# Designing a minibinder against a BlaI/MecI/CopY family regulator

The target is a bacterial BlaI/MecI/CopY family transcriptional regulator.

Target sequence: MEKYYFTFDPRQKGLRKIFGDLEADIMEILWSNGRLTVREVFEKLKHKRRIAYTTVMTVMTRLAQKEILRKIKDGNAFIYEPVLTREKFSQTTSQAVLDGLLADFSSPLLSQLVDSLEKEDPKKILELSKLITAKLKKQK

Starting binder: SWADNLSEAEFNRIEEKLQRIAAAAAEADADDDADLDFEEEDIEELLRYMPYEEFKRFLRELGGRYGRRILRHAERLRAQ

This is the structural model for those sequences.
Amino acid sequence: MEKYYFTFDPRQKGLRKIFGDLEADIMEILWSNGRLTVREVFEKLKHKRRIAYTTVMTVMTRLAQKEILRKIKDGNAFIYEPVLTREKFSQTTSQAVLDGLLADFSSPLLSQLVDSLEKEDPKKILELSKLITAKLKKQK
Amino acid sequence: SWADNLSEAEFNRIEEKLQRIAAAAAEADADDDADLDFEEEDIEELLRYMPYEEFKRFLRELGGRYGRRILRHAERLRAQ
């Protein structure tokens, strides 16, 4: 419930709904590798894209200011790690999107949601049906 | 890249100086009365080790009064 200051763009996929492209790449690197210095993140990024070291440092510093990353002094260097696991961060993001959609609940919106889910992965429609059924049983 | 040619100790010194500048810039943005002083020797050392264009990009990304003040100083050093 901490300080999440995000810009949300629903047209983007995954983390990019919340982050710019660079922020998303940095978060994935840290979730996959654990604690890293700016230099270590930069080394992994420069194989994927053309980027300056100072740009990576500035972005990681800002993510730490927003408490998305934790900055730790380790000897003569600063190490960064995500405050939330990838799973918890994804869950928090998904809940926020769902809460926003449910605030303006409508039958056409639900139909669009189901259609979109079926398009992405038809198996998820079955999973959703099972979840709804389970919830309805608990209400009784 | 310029970072590949630095020893670990050199790199950590340069990174620490960049971090101090970023922290001071944030402080200056938050407080109109913040002191805008900076160590001129730190700027000289940064420019010995990293490309001028990268240092300039860093200062522009920081923005604000502090970044602009340092950028003017760096431009004077380069003109020498």

All structures and outcomes here are a model's predictions, plausible but untested by experiment.

## Design 1

Problem: The starting binder is the first baseline. Its Asp4 lies near the target's like-charged Glu43, Phe11 touches Arg39 and Tyr53, and Phe58 touches Thr54 and Met57. Is a variant with Asp4 to Glu, Phe11 to Val and Phe58 to His worth pursuing?

Solution: No, it is predicted to bind worse. Glu4 forms a salt bridge with the target's Lys46, but Val11 only grazes its partners and His58 loses Met57. Reduced hydrophobic contact may outweigh the gain.

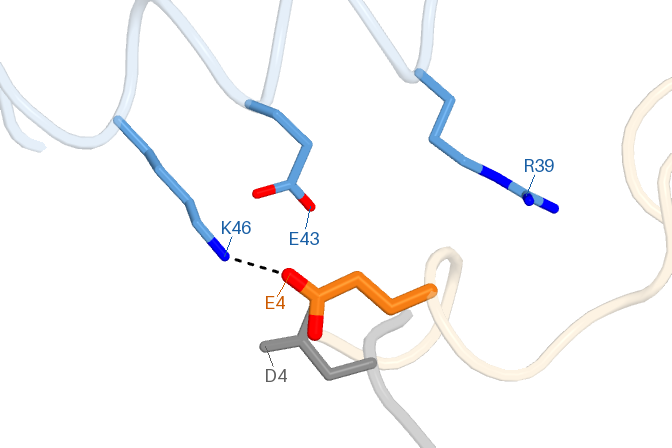
Asp4 to Glu, with the old side chain gray, the new one orange, and target Arg39, Glu43 and Lys46 blue. The close-ups each come from a single predicted structure, whose polar contacts are dashed; some don't hold up in repeat predictions, and the text doesn't count them.

## Design 2

Problem: Binder Glu54 rests against target Thr54. Is binding better after Glu54 to Arg?

Solution: No, it is predicted to be far worse. The model cannot place the binder reliably, suggesting that this spot suits an acid better than a long, positive side chain.

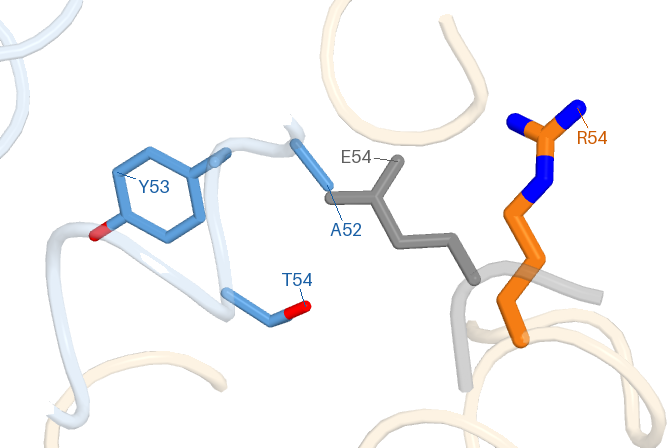
Glu54 to Arg, with target Ala52, Tyr53 and Thr54.

## Design 3

Problem: Binder Phe11 touches target Arg39 and Tyr53, Glu54 touches Thr54, and Glu61 hydrogen-bonds to Thr55 and, through its backbone, Arg62. Could Phe11 to Pro, Glu54 to Ile and Glu61 to Asp loosen the grip?

Solution: Yes, the modelled grip loosens greatly, and no dependable complex emerges. Proline may disrupt the first helix, though any of the mutations could be responsible.

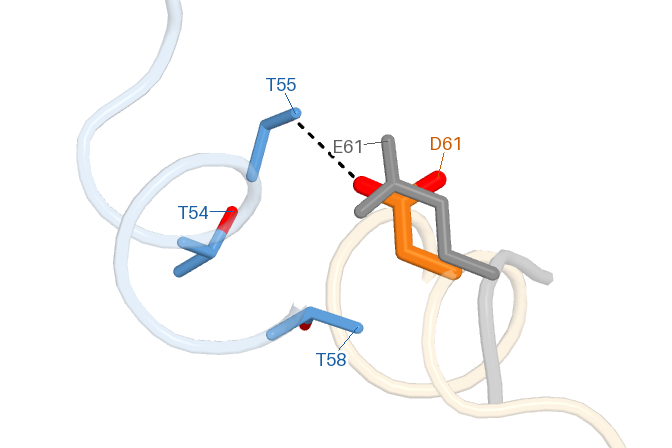
Glu61 to Asp, with target Thr54, Thr55 and Thr58.

## Design 4

Problem: Binder Asp4 neighbors target Glu43, Leu6 grazes Arg39, and Leu18 lies against Met57. Are Asp4 to Glu, Leu6 to Met and Leu18 to His worth pursuing?

Solution: No, computed binding is worse. Glu4 pairs with the target's Lys46, the backbones of Glu4 and Met6 bond to Arg39, and His18 still meets Met57. However, binder Glu15 loses Tyr53 and Gln19 loses Met57, perhaps because polar histidine unsettles that patch.

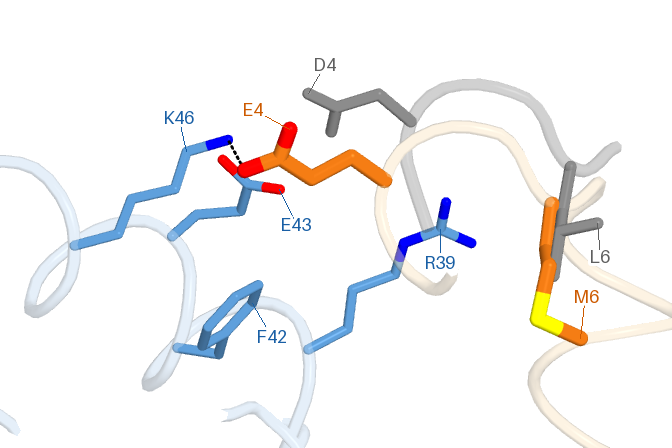
Asp4 to Glu and Leu6 to Met, with target Arg39, Phe42, Glu43 and Lys46.

## Design 5

Problem: Binder Ala3's backbone bonds to target Arg39, Glu15 hydrogen-bonds to Tyr53, and Glu54 touches Thr54. Do Ala3 to Val, Glu15 to Leu and Glu54 to Lys improve binding?

Solution: No, the prediction is far worse, with the binder's position uncertain. Leucine cannot make the side-chain bond to Tyr53, and lysine repeats the charge reversal of design 2; either could matter.

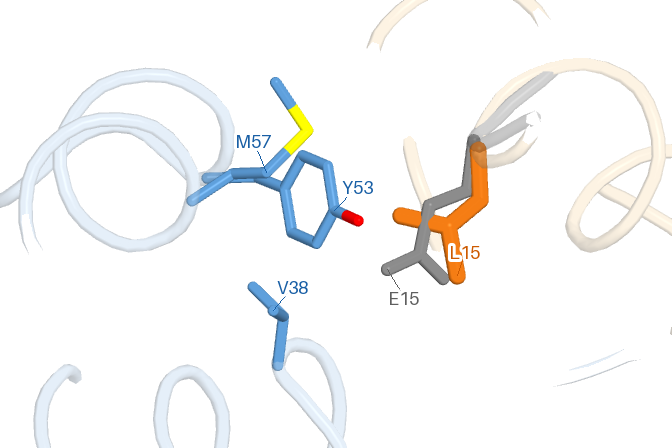
Glu15 to Leu, overlaid on the baseline's pose, with target Val38, Tyr53 and Met57.

## Design 6

Problem: Binder Ala3 bonds to target Arg39, Glu8 has no lasting contact, and Phe58 covers Thr54 and Met57. Could Ala3 to Asp, Glu8 to Tyr and Phe58 to Asp cost some grip?

Solution: Yes, the expected loss is large, and the model finds no convincing fit. Putting a charge beside the target's Met57 is one plausible cause.

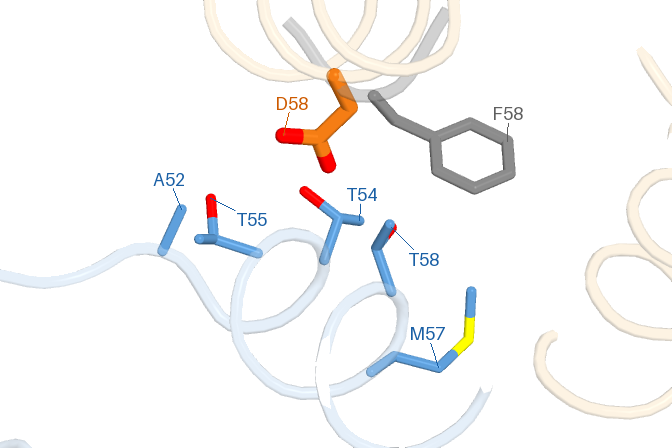
Phe58 to Asp, overlaid on the baseline's pose, with target Ala52, Thr54, Thr55, Met57 and Thr58.

## Design 7

Problem: Binder Glu61 hydrogen-bonds to target Thr55 and, through its backbone, Arg62. Is Glu61 to Arg worth pursuing?

Solution: No, it is predicted to bind worse. Arg61 keeps the Thr55 bond and reaches Thr58, but the Arg62 bond disappears, and binder Arg57 slips from Ala52. An acid probably sits more comfortably near the target's positive Arg62.

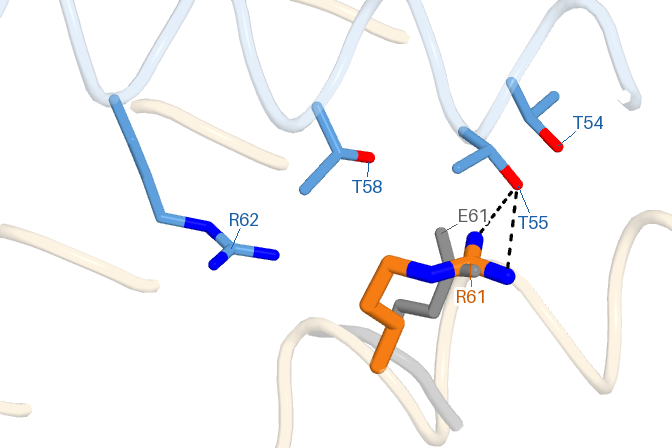
Glu61 to Arg, with target Thr54, Thr55, Thr58 and Arg62.

## Design 8

Problem: Binder Ala3 bonds to target Arg39, and Glu15 to Tyr53. Gln19 touches Met57 and Phe78 and hydrogen-bonds to Lys71 and Tyr80. Is binding better after Ala3 to Val, Glu15 to Asp and Gln19 to Met?

Solution: Yes, predicted binding improves, and this becomes the baseline. Val3 nestles against the target's Arg39, Phe42 and Tyr53, Asp15 keeps the Tyr53 bond, and Met19 retains only Met57. Binder Glu54 gains a hydrogen bond to Thr54. The new hydrophobic contact may outweigh the lost polar bonds, but no mutation can be credited alone.

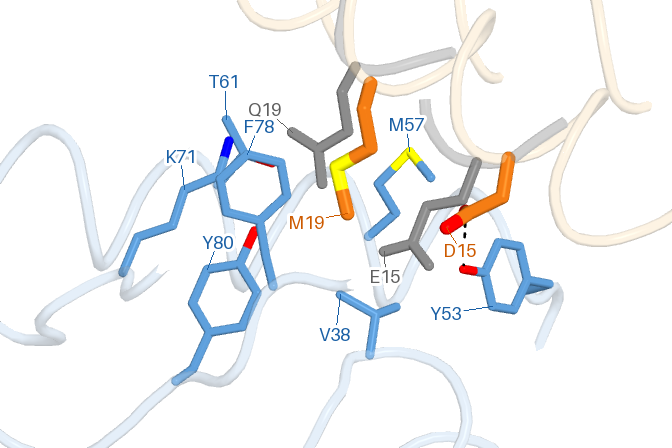
Gln19 to Met and Glu15 to Asp, with target Val38, Tyr53, Met57, Thr61, Lys71, Phe78 and Tyr80.

## Design 9

Problem: Binder Val3 touches target Arg39, Phe42 and Tyr53, Asp15 bonds to Tyr53, and Leu18 meets Met57. Could Val3 to Leu, Asp15 to Glu and Leu18 to Asp weaken the hold?

Solution: Yes, the modelled hold is much weaker. Glu15 still bonds to Tyr53, but Leu3 loses Arg39, binder Trp2 loses Tyr53, and Asp4 loses a salt bridge to Lys46. Asp18 sets a charge against the target's hydrophobic Met57, which is probably costly.

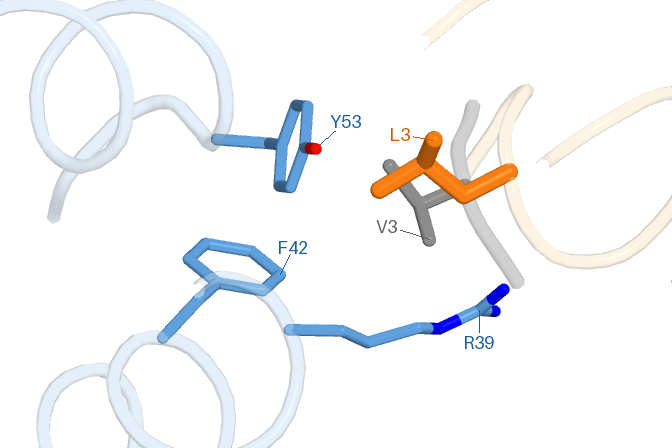
Val3 to Leu, with target Arg39, Phe42 and Tyr53.

## Design 10

Problem: Binder Trp2 leans on target Tyr53, Val3 on Arg39, Phe42 and Tyr53, and Phe58 on Thr54. Are Trp2 to Tyr, Val3 to Phe and Phe58 to Leu worth pursuing?

Solution: No, expected binding is far worse, with no trustworthy arrangement. All the replacements are largely hydrophobic, so shape may matter as much as greasiness.

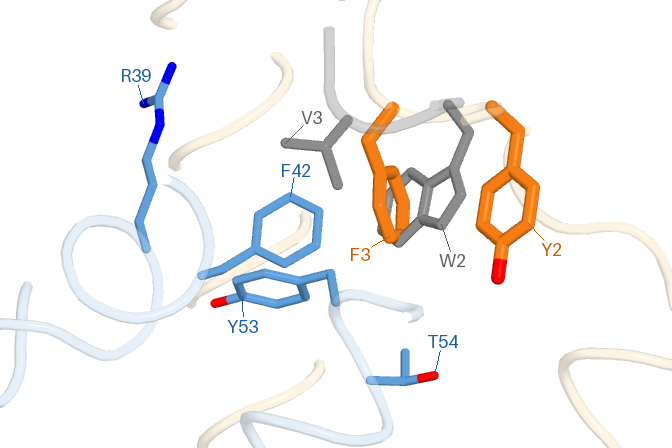
Val3 to Phe and Trp2 to Tyr, with target Arg39, Phe42, Tyr53 and Thr54.

## Design 11

Problem: Binder Phe58 sits against target Thr54. Does Phe58 to Gln alone improve binding?

Solution: No, predicted binding is far worse, and the docking becomes uncertain. Every replacement tried here appears in a poorer design, suggesting that the large nonpolar ring supports the interface, the binder's fold or both.

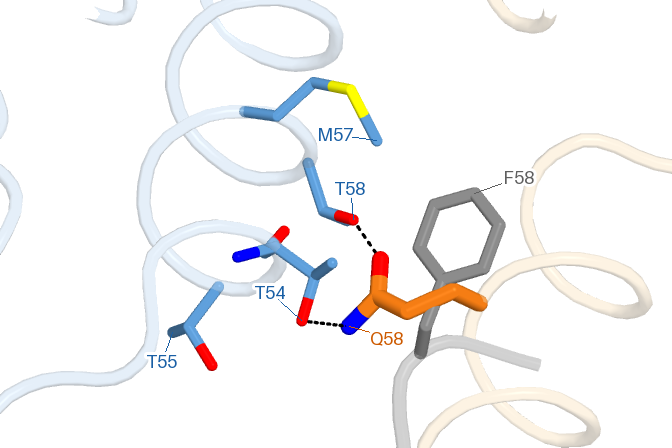
Phe58 to Gln, with target Thr54, Thr55, Met57 and Thr58.

## Design 12

Problem: Binder Ser1 brushes target Phe42, Arg57 brushes Ala52 and Thr55, and Phe58 touches Thr54. Could Ser1 to Phe, Arg57 to Val and Phe58 to Gln cost some grip?

Solution: Yes, the computed grip loosens sharply, again without a reliable placement. Gln58 alone does the same, so little can be learned about the other mutations.

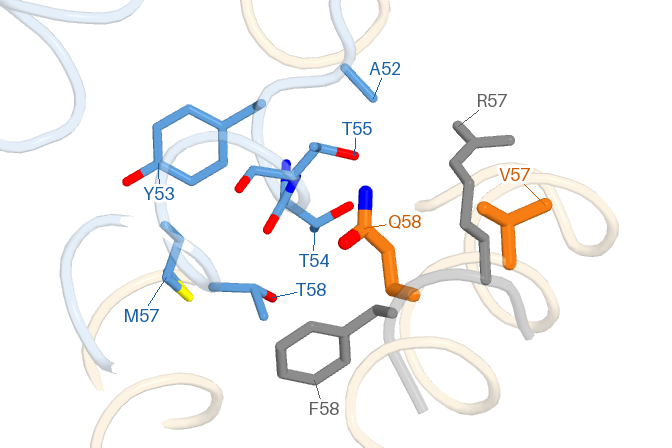
Phe58 to Gln and Arg57 to Val, overlaid on the baseline's pose, with target Ala52, Tyr53, Thr54, Thr55, Met57 and Thr58.

## Design 13

Problem: Binder Val3 touches target Arg39, Phe42 and Tyr53, Asp15 bonds to Tyr53, and Arg57 skims Ala52 and Thr55. Are Val3 to Gln, Asp15 to Thr and Arg57 to Trp worth pursuing?

Solution: No, binding is predicted to be far worse, and the complex is poorly defined. Losing both a nonpolar neighbor and an acidic partner of the target's Tyr53 could explain it.

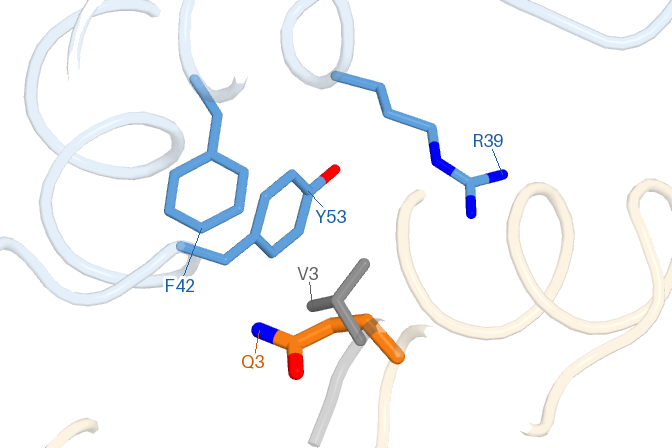
Val3 to Gln, with target Arg39, Phe42 and Tyr53.

## Design 14

Problem: Binder Phe11 lies against target Arg39 and Tyr53. Is binding better after Phe11 to Tyr?

Solution: No, the model expects worse binding. Tyr11 keeps both contacts and adds a hydrogen bond to Tyr53, so the contacts do not explain the decline.

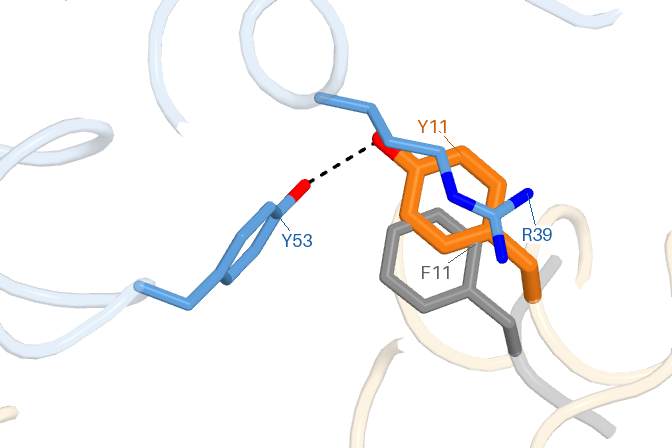
Phe11 to Tyr, with target Arg39 and Tyr53.

## Design 15

Problem: Binder Ala26 only just reaches target Gln65. Could Ala26 to Leu loosen the grip?

Solution: No, the predicted grip tightens, and this becomes the baseline. Leu26 lies across the target's Thr61, Arg62 and Gln65, and binder Leu62 gains a backbone bond to Arg62. Leucine probably fills space that alanine leaves empty, covering the nonpolar portions of these polar side chains.

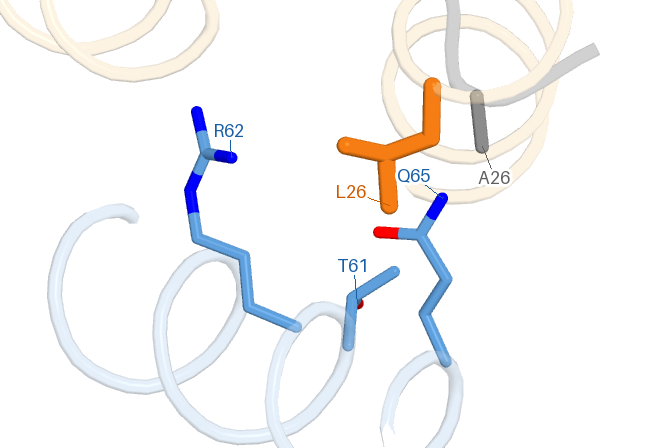
Ala26 to Leu, with target Thr61, Arg62 and Gln65.

## Design 16

Problem: Binder Glu27, Asp29 and Ala34 make no lasting target contact. Are Glu27 to Ala, Asp29 to Glu and Ala34 to Leu worth pursuing?

Solution: Not for binding, which is predicted to be about the same, so the baseline stays. The replacements do not engage the target either, which likely explains the tolerance.

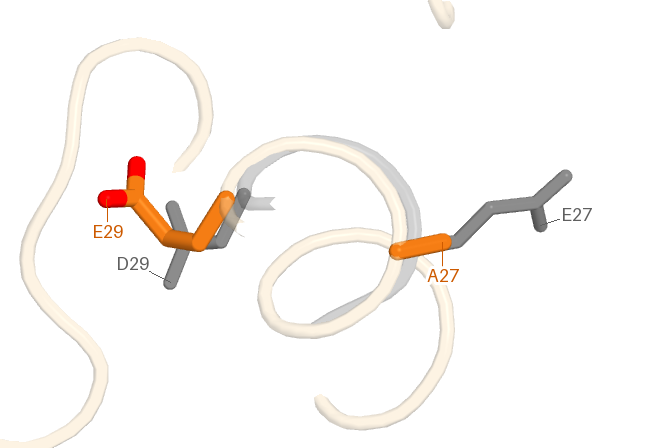
Asp29 to Glu and Glu27 to Ala, with no target residue near enough to show.

## Design 17

Problem: Binder Asp15 bonds to target Tyr53, Met19 touches Met57, and Glu61 bonds to Thr55 and Arg62. Is binding better after Asp15 to Leu, Met19 to Phe and Glu61 to His?

Solution: No, computed binding is far worse, with no settled position. Removing both hydrogen-bonding acids may be responsible, as may crowding by Phe19.

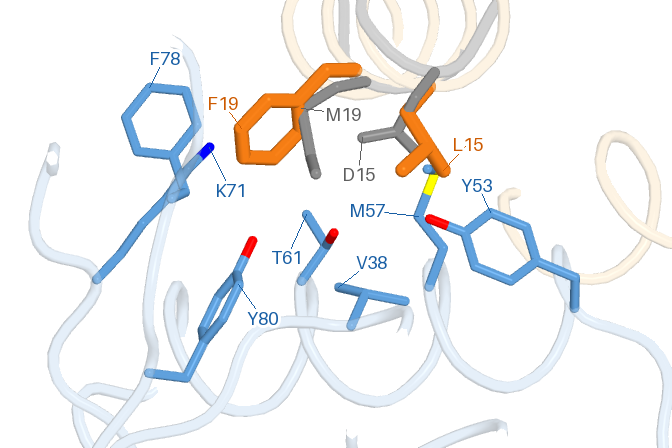
Met19 to Phe and Asp15 to Leu, overlaid on the baseline's pose, with target Val38, Tyr53, Met57, Thr61, Lys71, Phe78 and Tyr80.

## What this target wants

Design 15 is the best overall, carrying Ala3 to Val, Glu15 to Asp, Gln19 to Met and Ala26 to Leu. It has a confidently modelled interface and is predicted to bind far better than the starting binder.

Final binder: SWVDNLSEAEFNRIDEKLMRIAAAALEADADDDADLDFEEEDIEELLRYMPYEEFKRFLRELGGRYGRRILRHAERLRAQ

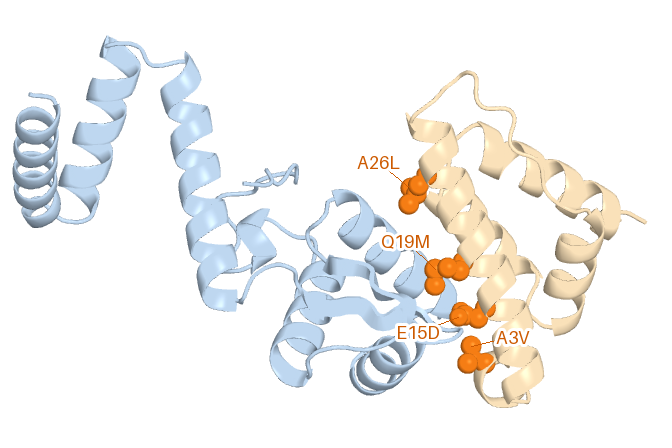
The final complex, with the target pale blue, the binder pale orange and the side chains that differ from the start as orange spheres.

Around the target's Arg39 and Tyr53, the predictions favor hydrophobic binder residues: Trp2, a compact Val3 and Phe11. They also favor nonpolar Leu18, Met19 and Phe58 over the target's Thr54 and Met57, and Leu26 against Thr61, Arg62 and Gln65.

Acids supply the favored polar contacts: binder Asp4 to target Lys46, Asp15 to Tyr53, Glu54 to Thr54, and Glu61 to Thr55.

Single mutations argue against arginine at binder positions 54 and 61, glutamine at 58 and tyrosine at 11. Combined mutations suggest, less firmly, avoiding polar residues at 18, larger ones at 3 and loss of the acid at 15.